# Mutating a minibinder against a Myxococcia HPr protein

The target is an HPr family phosphocarrier protein from Myxococcia, possibly a single domain of the full protein.

Target sequence: MTEEDPEPPNRNASDCQQVFSVGWVRGLHLRPVKQIVQIAKSFQSKITLIKDGKEANGKSPMSILMLESPAHTEILVRASGEDAEAAVLAVGAIIEARK

Starting binder, a 92-residue minibinder: SVREELEGIIGELRRLAEEYRGTPAEELFRRMIRAVRRYLATGDADELERSLRRVAPAGQRVIEQFSSREDRLRLAMEHVMLHMLIVLAPNQ

The two are predicted to dock like this:
């Protein structure tokens, strides 16, 4: 226990994150990427998708396309802002969709 | 129609290629034109997706060379990619 190691972010509205497993049989191909970007743009929060330490802006199709996310890939969705929890859940629901 | 929309996107990309003539961005837009034209000829959506996934990191590198203060190229790339995704991934 040290004062220099900050506590991990808690689940308040300004910082929320959760891991989701890609449910799409073909992975995050163009259709789920479109859906993620469209829903993410409806939130005020900053939204980040993280895979294996690589980060993508959840509101950028170019950024998300650079993540290679086949079926069953685990993606950490992190959001910060007043609607962060709703953003994480909405984006996560798209990622986990069984399609 | 999807064909009309994609032809419109090709026109948009051609105008961007002309705007950025002589720079690395010109080639990115022309690569996207070629990818869309191949899709119109073959219907192979997987090939188009692979092409776009290769263009994305190349585009990011070119944007970083231009200037972090001028976001016009970034906005143009993001706009055209989202437009293409909307046309290619209908609500089914």
């Amino acid at each position: 226990m040290t004062e220099e190691d900050p506590e991990p972010p808690n689940r308040n509205a300004s910082d929320c994150q959760q891991v989701f497993s890609v449910g799409w049989v073909r992975g995050l191909h163009l259709r789920p990427v479109k859906q993620i970007v469209q829903i993410a743009k409806s939130f005020q929060s900053k939204i980040t998708l993280i895979k294996d330490g690589k980060e993508a802006n959840g509101k950028s199709p170019m950024s998300i396309l650079m993540l290679e996310s086949p079926a069953h890939t685990e993606i950490l969705v992190r959001a910060s802002g007043e609607d962060a929890e709703a953003a994480v859940l909405a984006v996560g629901a798209i990622i986990e969709a069984r399609k | 129609s999807v064909r009309e929309e994609l032809e419109g996107i090709i026109g948009e990309l051609r105008r961007l290629a002309e705007e950025y003539r002589g720079t690395p961005a010109e080639e990115l837009f022309r690569r996207m034109i070629r990818a869309v034209r191949r899709y119109l000829a073959t219907g192979d959506a997987d090939e188009l997706e692979r092409s776009l996934r290769r263009v994305a990191p190349a585009g990011q590198r070119v944007i970083e060379q231009f200037s972090s203060r001028e976001d016009r190229l970034r906005l143009a790339m993001e706009h055209v990619m989202l437009h293409m995704l909307i046309v290619l991934a209908p609500n089914q």

The site on the target spans a helical stretch from L30 to K41, another from P61 to M66, and nearby loop residues including R26, L28, H29 and S60. The binder faces it with helices 3 and 4 and its C-terminal loop.

All structures and binding outcomes here are computational predictions, not measurements. Every mutation is in the binder, and each variant is compared with the reference, the best design up to that point.

## 1. L82F

Binder L82, on helix 4, packs against target V37 and K41. Compared with the starting design, L82F produces tighter predicted binding and becomes the reference. The phenylalanine keeps both contacts and adds target Q38, although binder A89 stops packing on target K34. The broader ring probably covers more of valine and the nonpolar stems of the neighbouring side chains.

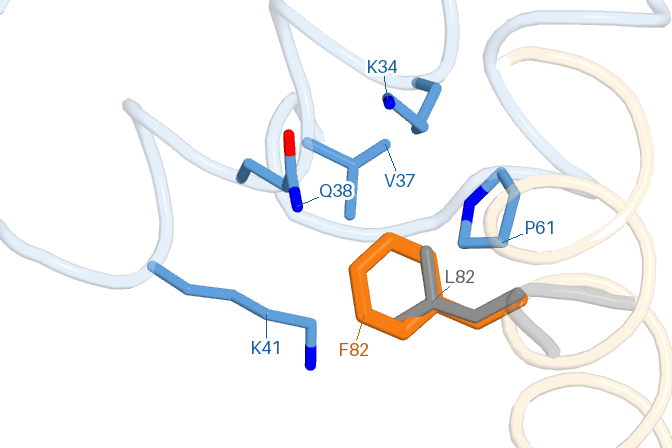
L82F beside target K34, V37, Q38, K41 and P61, with the old side chain gray, the new one orange and target residues blue. Here and below, any dashes link polar atoms that lie close in one sampled model; the description keeps to bonds found in a majority of the models.

## 2. A56Y

Binder A56, on helix 3, lies against target M62 and M66. Swapped into the reference, A56Y severely impairs predicted binding. No reliable bound arrangement emerges. A space that suits a methyl group likely has no room for a tyrosine ring.

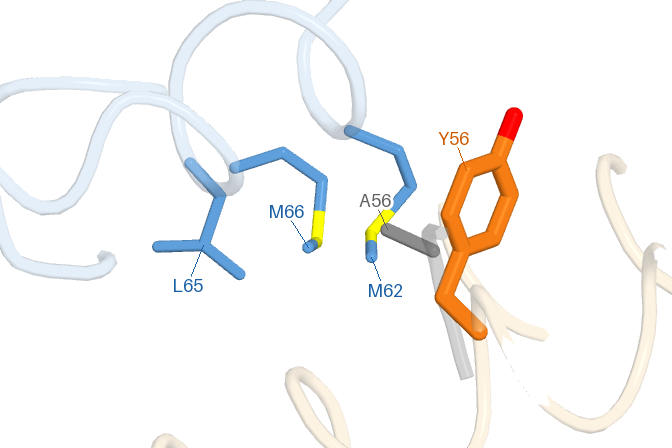
A56Y with target M62, L65 and M66.

## 3. L52A

Binder L52, on helix 3, only grazes target L65. Predicted affinity after L52A is greatly reduced, and the complex becomes uncertain. So light a contact does not explain the loss; the leucine may also support the binder's own helix packing.

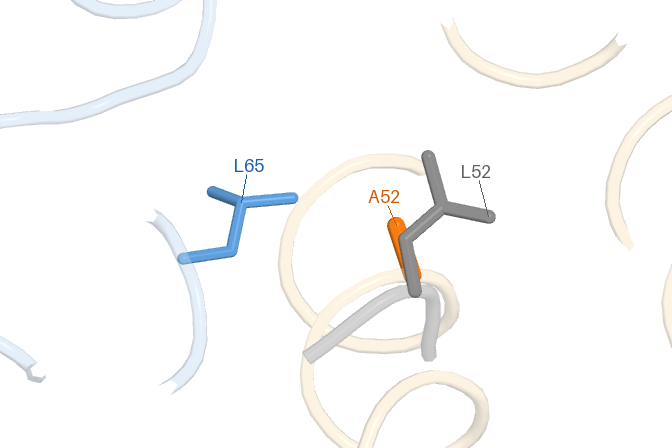
L52A with target L65.

## 4. A56F, Q60N and F82H

Binder A56 touches target M62 and M66, Q60 touches M66, and F82 covers V37, Q38 and K41. The sequence containing A56F, Q60N and F82H is predicted to bind far more loosely. The model cannot place it with confidence. Another ring at 56 is a plausible cause, given A56Y, but the shorter amide and more polar histidine may contribute.

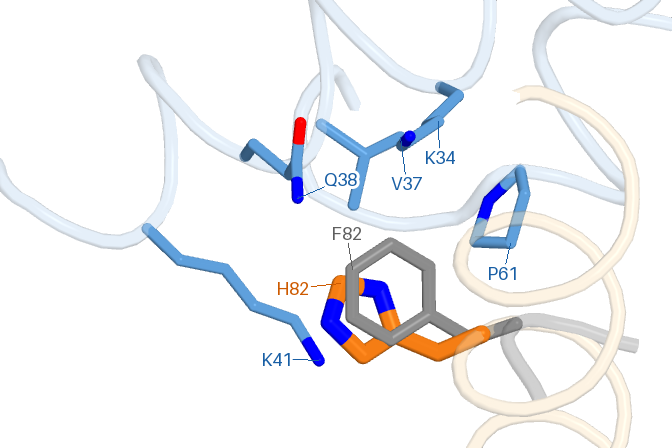
F82H with target K34, V37, Q38, K41 and P61.

## 5. R53E, F82Y and L88Y

Binder R53 hydrogen-bonds to the backbone of target L28 and L65 and packs on L65. F82 rests on target V37, Q38 and K41, while L88 brushes L30. With R53E, F82Y and L88Y, the modelled grip loosens sharply. No dependable complex results. Glutamate cannot donate arginine's hydrogen bonds, but its effect is inseparable from those of the two tyrosines.

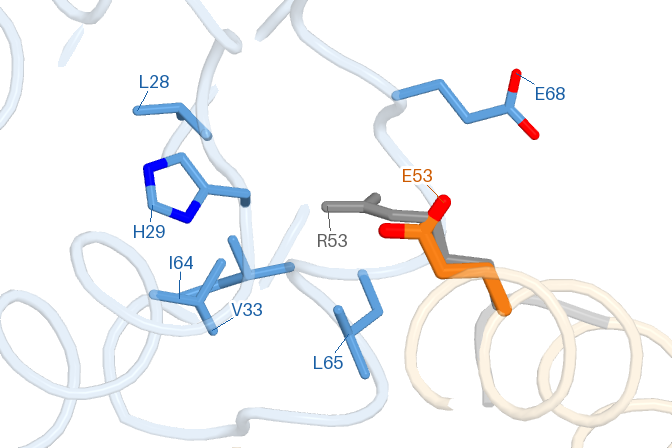
R53E, laid onto the earlier design's pose, with target L28, H29, V33, I64, L65 and E68.

## 6. E49V, L85M and I86T

Binder E49 packs on target H29 and L30, L85 on L30, V33 and K34, and I86 on K34 and Q38. For the E49V, L85M and I86T variant, computed affinity declines steeply. Its placement is unresolved. Valine and threonine branch at the β-carbon and are relatively poor helix formers, which may matter, though no mutation is isolated.

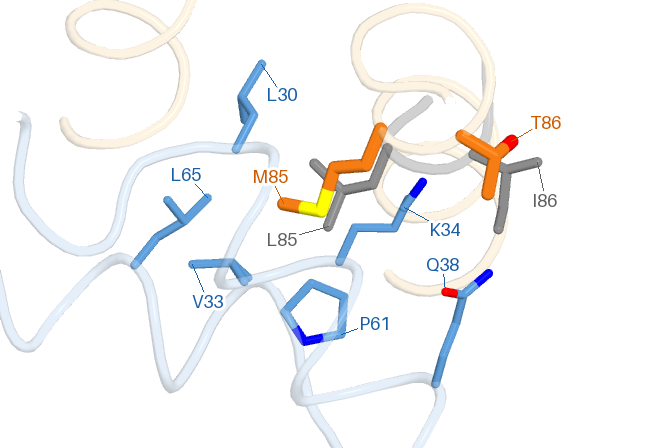
L85M and I86T with target L30, V33, K34, Q38, P61 and L65.

## 7. G59A

Binder G59, on helix 3, has no lasting contact with the target. Compared with the reference, G59A produces tighter predicted binding and is carried forward. The new methyl just reaches target M62. Alanine favors a helix more than glycine does, so steadying helix 3 may matter as much as that contact.

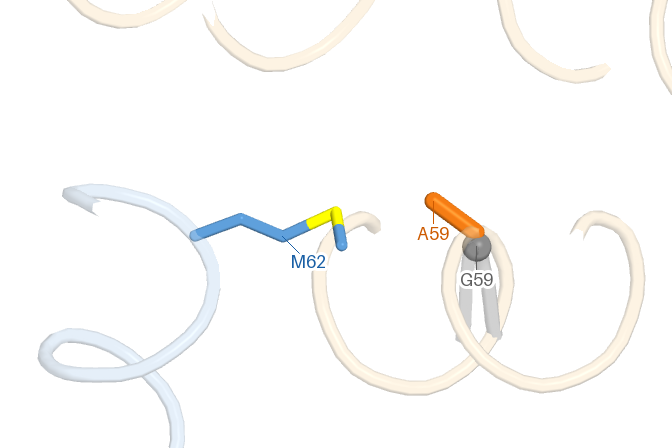
G59A with target M62.

## 8. E49I

Binder E49, on helix 3, sits against target H29 and L30. Introducing E49I strongly impairs modelled binding. No convincing pose remains. Like valine, isoleucine puts bulk close to the backbone, which may fit poorly here; it also removes a charge.

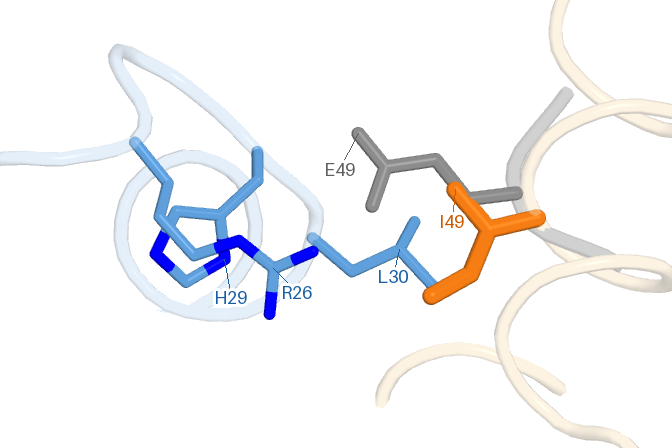
E49I with target R26, H29 and L30.

## 9. E49V and E78N

Binder E49 contacts target H29 and L30. E78, on helix 4, packs on target S60 and hydrogen-bonds to it and to the M62 backbone. Expected affinity after E49V and E78N is much reduced, with no trustworthy complex. A β-branched residue at 49 could be enough to explain this, so the variant says little about asparagine at 78.

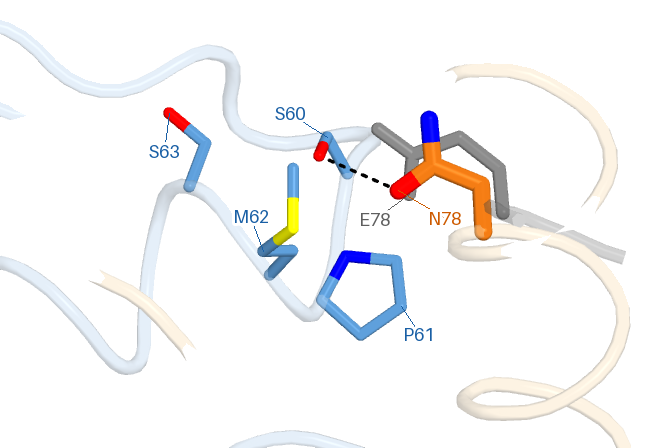
E78N with target S60, P61, M62 and S63.

## 10. F82V

In the current reference, binder F82 covers target V37, Q38, K41 and P61. The sequence containing F82V is predicted to bind much more loosely. The model finds no settled fit. Valine is hydrophobic but probably too short to span this patch.

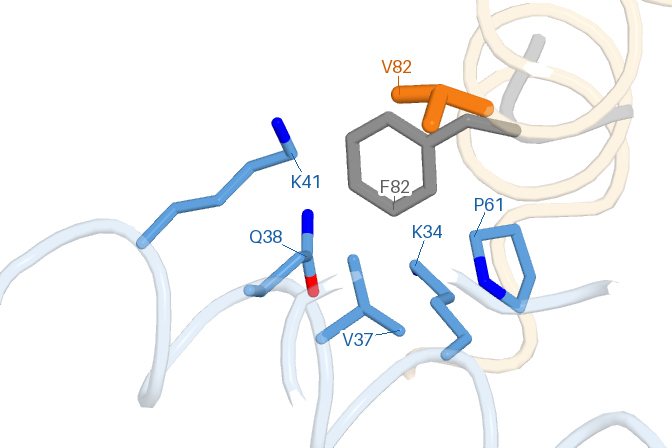
F82V with target K34, V37, Q38, K41 and P61.

## 11. R53G and F82Y

Binder R53 bonds to the backbone of target L28 and L65, and F82 lies across V37, Q38, K41 and P61. The predicted grip of the R53G and F82Y variant loosens greatly. Its bound geometry is uncertain. Glycine removes the side chain and may weaken helix 3, while tyrosine may force a hydroxyl against nonpolar surface. Either could be responsible.

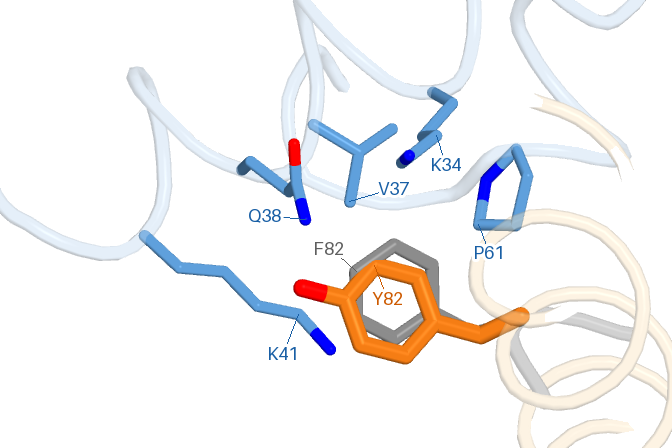
F82Y with target K34, V37, Q38, K41 and P61.

## 12. E78R and I86P

Binder E78 hydrogen-bonds to target S60 and the M62 backbone, while I86 lightly touches K34 and Q38. For the E78R and I86P variant, predicted affinity falls far below the reference. No credible pose is found. Arginine cannot accept glutamate's hydrogen bonds, and proline probably distorts helix 4.

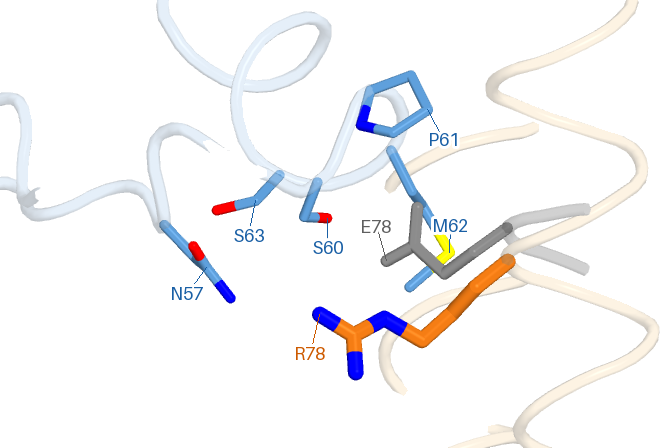
E78R, laid onto the earlier design's pose, with target N57, S60, P61, M62 and S63.

## 13. E78G and N91W

Binder E78 holds target S60 and the M62 backbone, and N91, in the terminal loop, hydrogen-bonds to target K34. Together, E78G and N91W produce far looser predicted binding. The complex is poorly defined. Both remove polar groups that bonded to the target, a likely cost that cannot be divided between them.

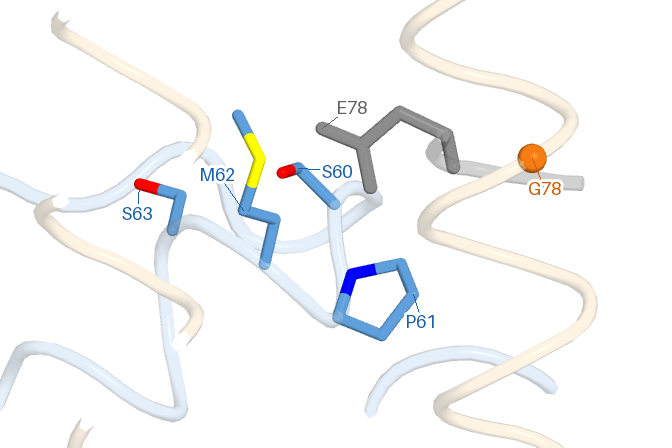
E78G, laid onto the earlier design's pose, with target S60, P61, M62 and S63.

## 14. S67G and L85M

Binder S67, in a loop, makes no steady target contact, and L85, on helix 4, packs on target L30 and K34. Swapped into the reference, S67G and L85M boost predicted binding, and both are kept.

G67 stays clear of the target, while M85 retains leucine's partners and adds target V33, P61 and L65. Binder E78 gains target P61, and F82 trades K41 for K34. Flexible methionine appears to bridge the two target helices, though the glycine may also help. L85M was present in variant 6, suggesting that its companions caused that loss.

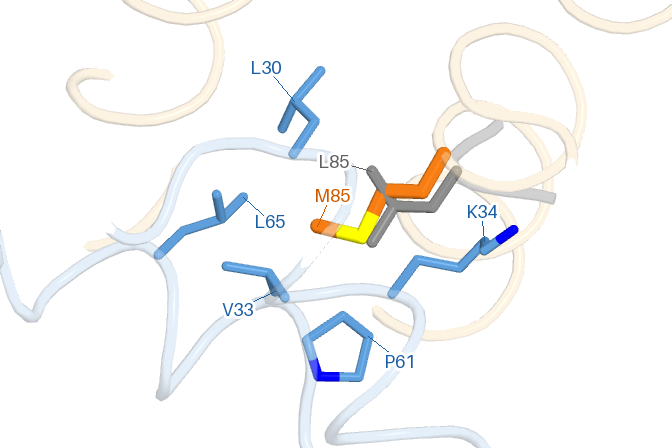
L85M with target L30, V33, K34, P61 and L65.

## 15. L75E and M81Y

On helix 4, binder L75 has no regular target partner and M81 packs on target M62. Predicted affinity after L75E and M81Y is improved, and this variant becomes the reference.

E75 also makes no steady contact, but Y81 spreads over target P61, M62 and L65. Binder L88 gains target L30, while I63 loses M62 and E78 loses P61. The ring's wider hydrophobic coverage is the likelier source of the gain, although it is not tested alone.

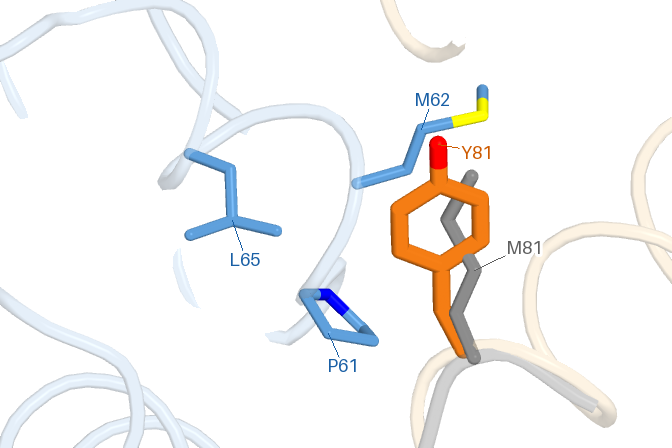
M81Y with target P61, M62 and L65.

## 16. E78N, A89Y and Q92E

Binder E78 bonds to target S60 and the M62 backbone. In the terminal loop, A89 packs on target R31 and bonds through its backbone to K34, while Q92 skims R31. The sequence containing E78N, A89Y and Q92E is predicted to bind more tightly, and all three are carried forward.

N78 preserves both hydrogen bonds and adds packing on target P61, so a negative charge seems unnecessary there. Y89 adds target L30, and E92 rests on Q35. Binder L52 and A56 gain target L30 and M62, respectively, while L88 loses L30 and the P90 and N91 hydrogen bonds to target R31 and K34 disappear. The added packing may outweigh these losses, but no single mutation can claim the gain.

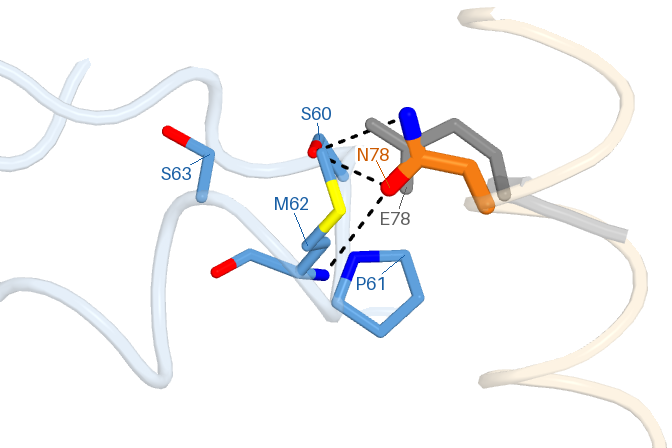
E78N with target S60, P61, M62 and S63.

## 17. E49Y and Y89F

Binder E49 packs on target H29 and L30 and bonds to the L30 backbone. Y89 packs on target L30 and R31, with a backbone bond to K34. With E49Y and Y89F, the modelled grip neither tightens nor loosens appreciably, so the reference stands.

F89 keeps the same contacts, suggesting the hydroxyl is dispensable. Y49 gives up the hydrogen bond but reaches target L65, while binder R53 leaves L28 and L65 for E68. New packing may roughly offset the lost bonds.

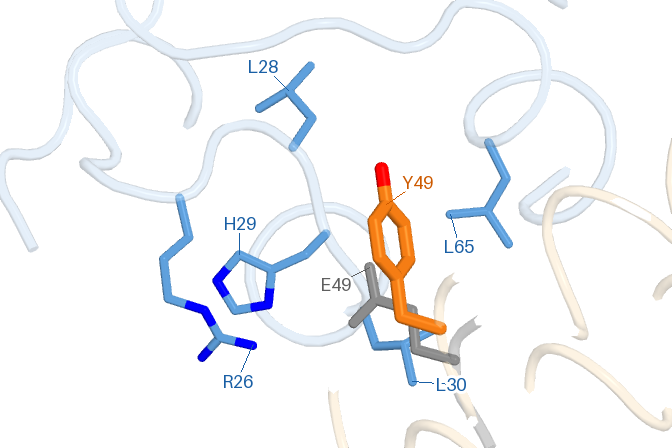
E49Y with target R26, L28, H29, L30 and L65.

## 18. E49F and R53I

Binder E49 contacts target H29 and L30, and R53 bonds to the backbone of target L28 and L65. For the E49F and R53I variant, predicted affinity holds about steady, and neither mutation is kept.

F49 packs on target H29, L30 and L65, and I53 on E68. Binder L52 loses target L30, and E92 swaps packing on Q35 for a backbone hydrogen bond. Arginine's bonds appear replaceable, at least when a ring at 49 covers L65. Since these rings are tolerated, the earlier trouble at 49 probably reflects shape more than lost charge.

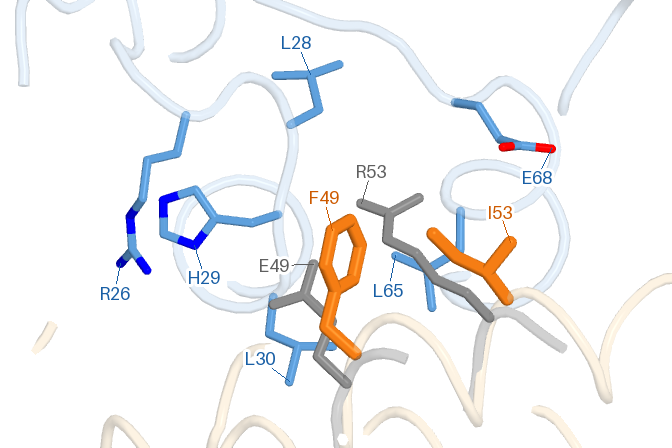
E49F and R53I with target R26, L28, H29, L30, L65 and E68.

## 19. N78T

Binder N78 packs on target S60 and P61 and hydrogen-bonds to S60 and the M62 backbone. Compared with the reference, N78T produces far looser predicted binding. No well-supported pose survives. Threonine is polar, but its short, branched side chain probably cannot reach the partners that glutamate and asparagine both engage.

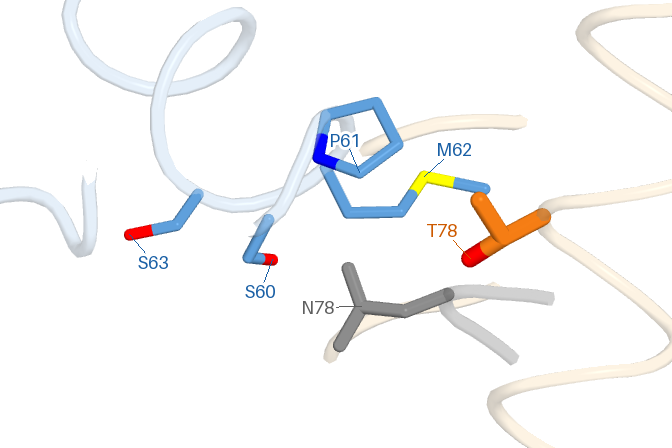
N78T with target S60, P61, M62 and S63.

## The resulting design

The best design is variant 16, which carries G59A, S67G, L75E, E78N, M81Y, L82F, L85M, A89Y and Q92E. It is predicted to bind far better than the starting design, with a confidently modelled interface.

Final sequence: SVREELEGIIGELRRLAEEYRGTPAEELFRRMIRAVRRYLATGDADELERSLRRVAPAAQRVIEQFGSREDRLREAMNHVYFHMMIVLYPNE

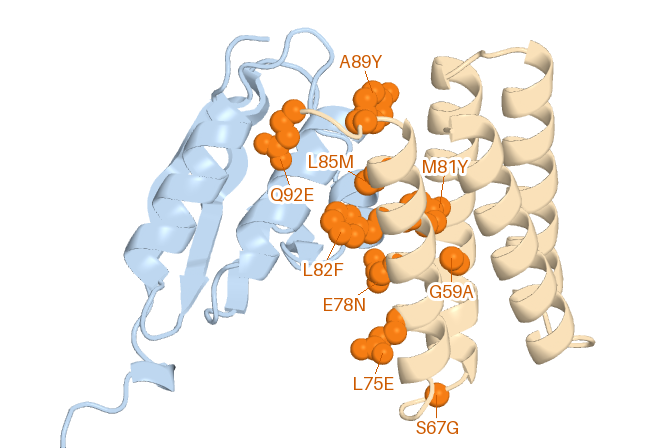
The whole final complex, with the target pale blue, the binder pale orange and side chains that differ from the start as orange spheres.

## What the target wants from a binder

The predictions favor broad hydrophobic coverage from binder helix 4. Phenylalanine at 82 covers target K34, V37 and Q38; methionine at 85 bridges L30 and V33 to P61 and L65; and tyrosine at 81 lies over P61, M62 and L65. A ring at 89 extends the coverage to target L30 and R31. Of these gains, only the one at 82 is isolated. Position 78 favors a hydrogen-bond acceptor, asparagine or glutamate, that reaches target S60 and the M62 backbone.

On helix 3, the predictions favor alanine at 56 and 59 beside target M62, and leucine at 52. Glutamate at 49 with arginine at 53 bonds to the target backbone, though variants with a ring at 49 fare about as well. Binder D46 keeps its salt bridge to target R26 but is never varied.

The predictions argue against a ring at 56, alanine at 52, β-branched residues at 49, threonine at 78 and valine at 82. Histidine or tyrosine at 82, glycine or glutamate at 53, glycine or arginine at 78, and proline at 86 appear only in unfavorable combinations, so their individual costs remain uncertain.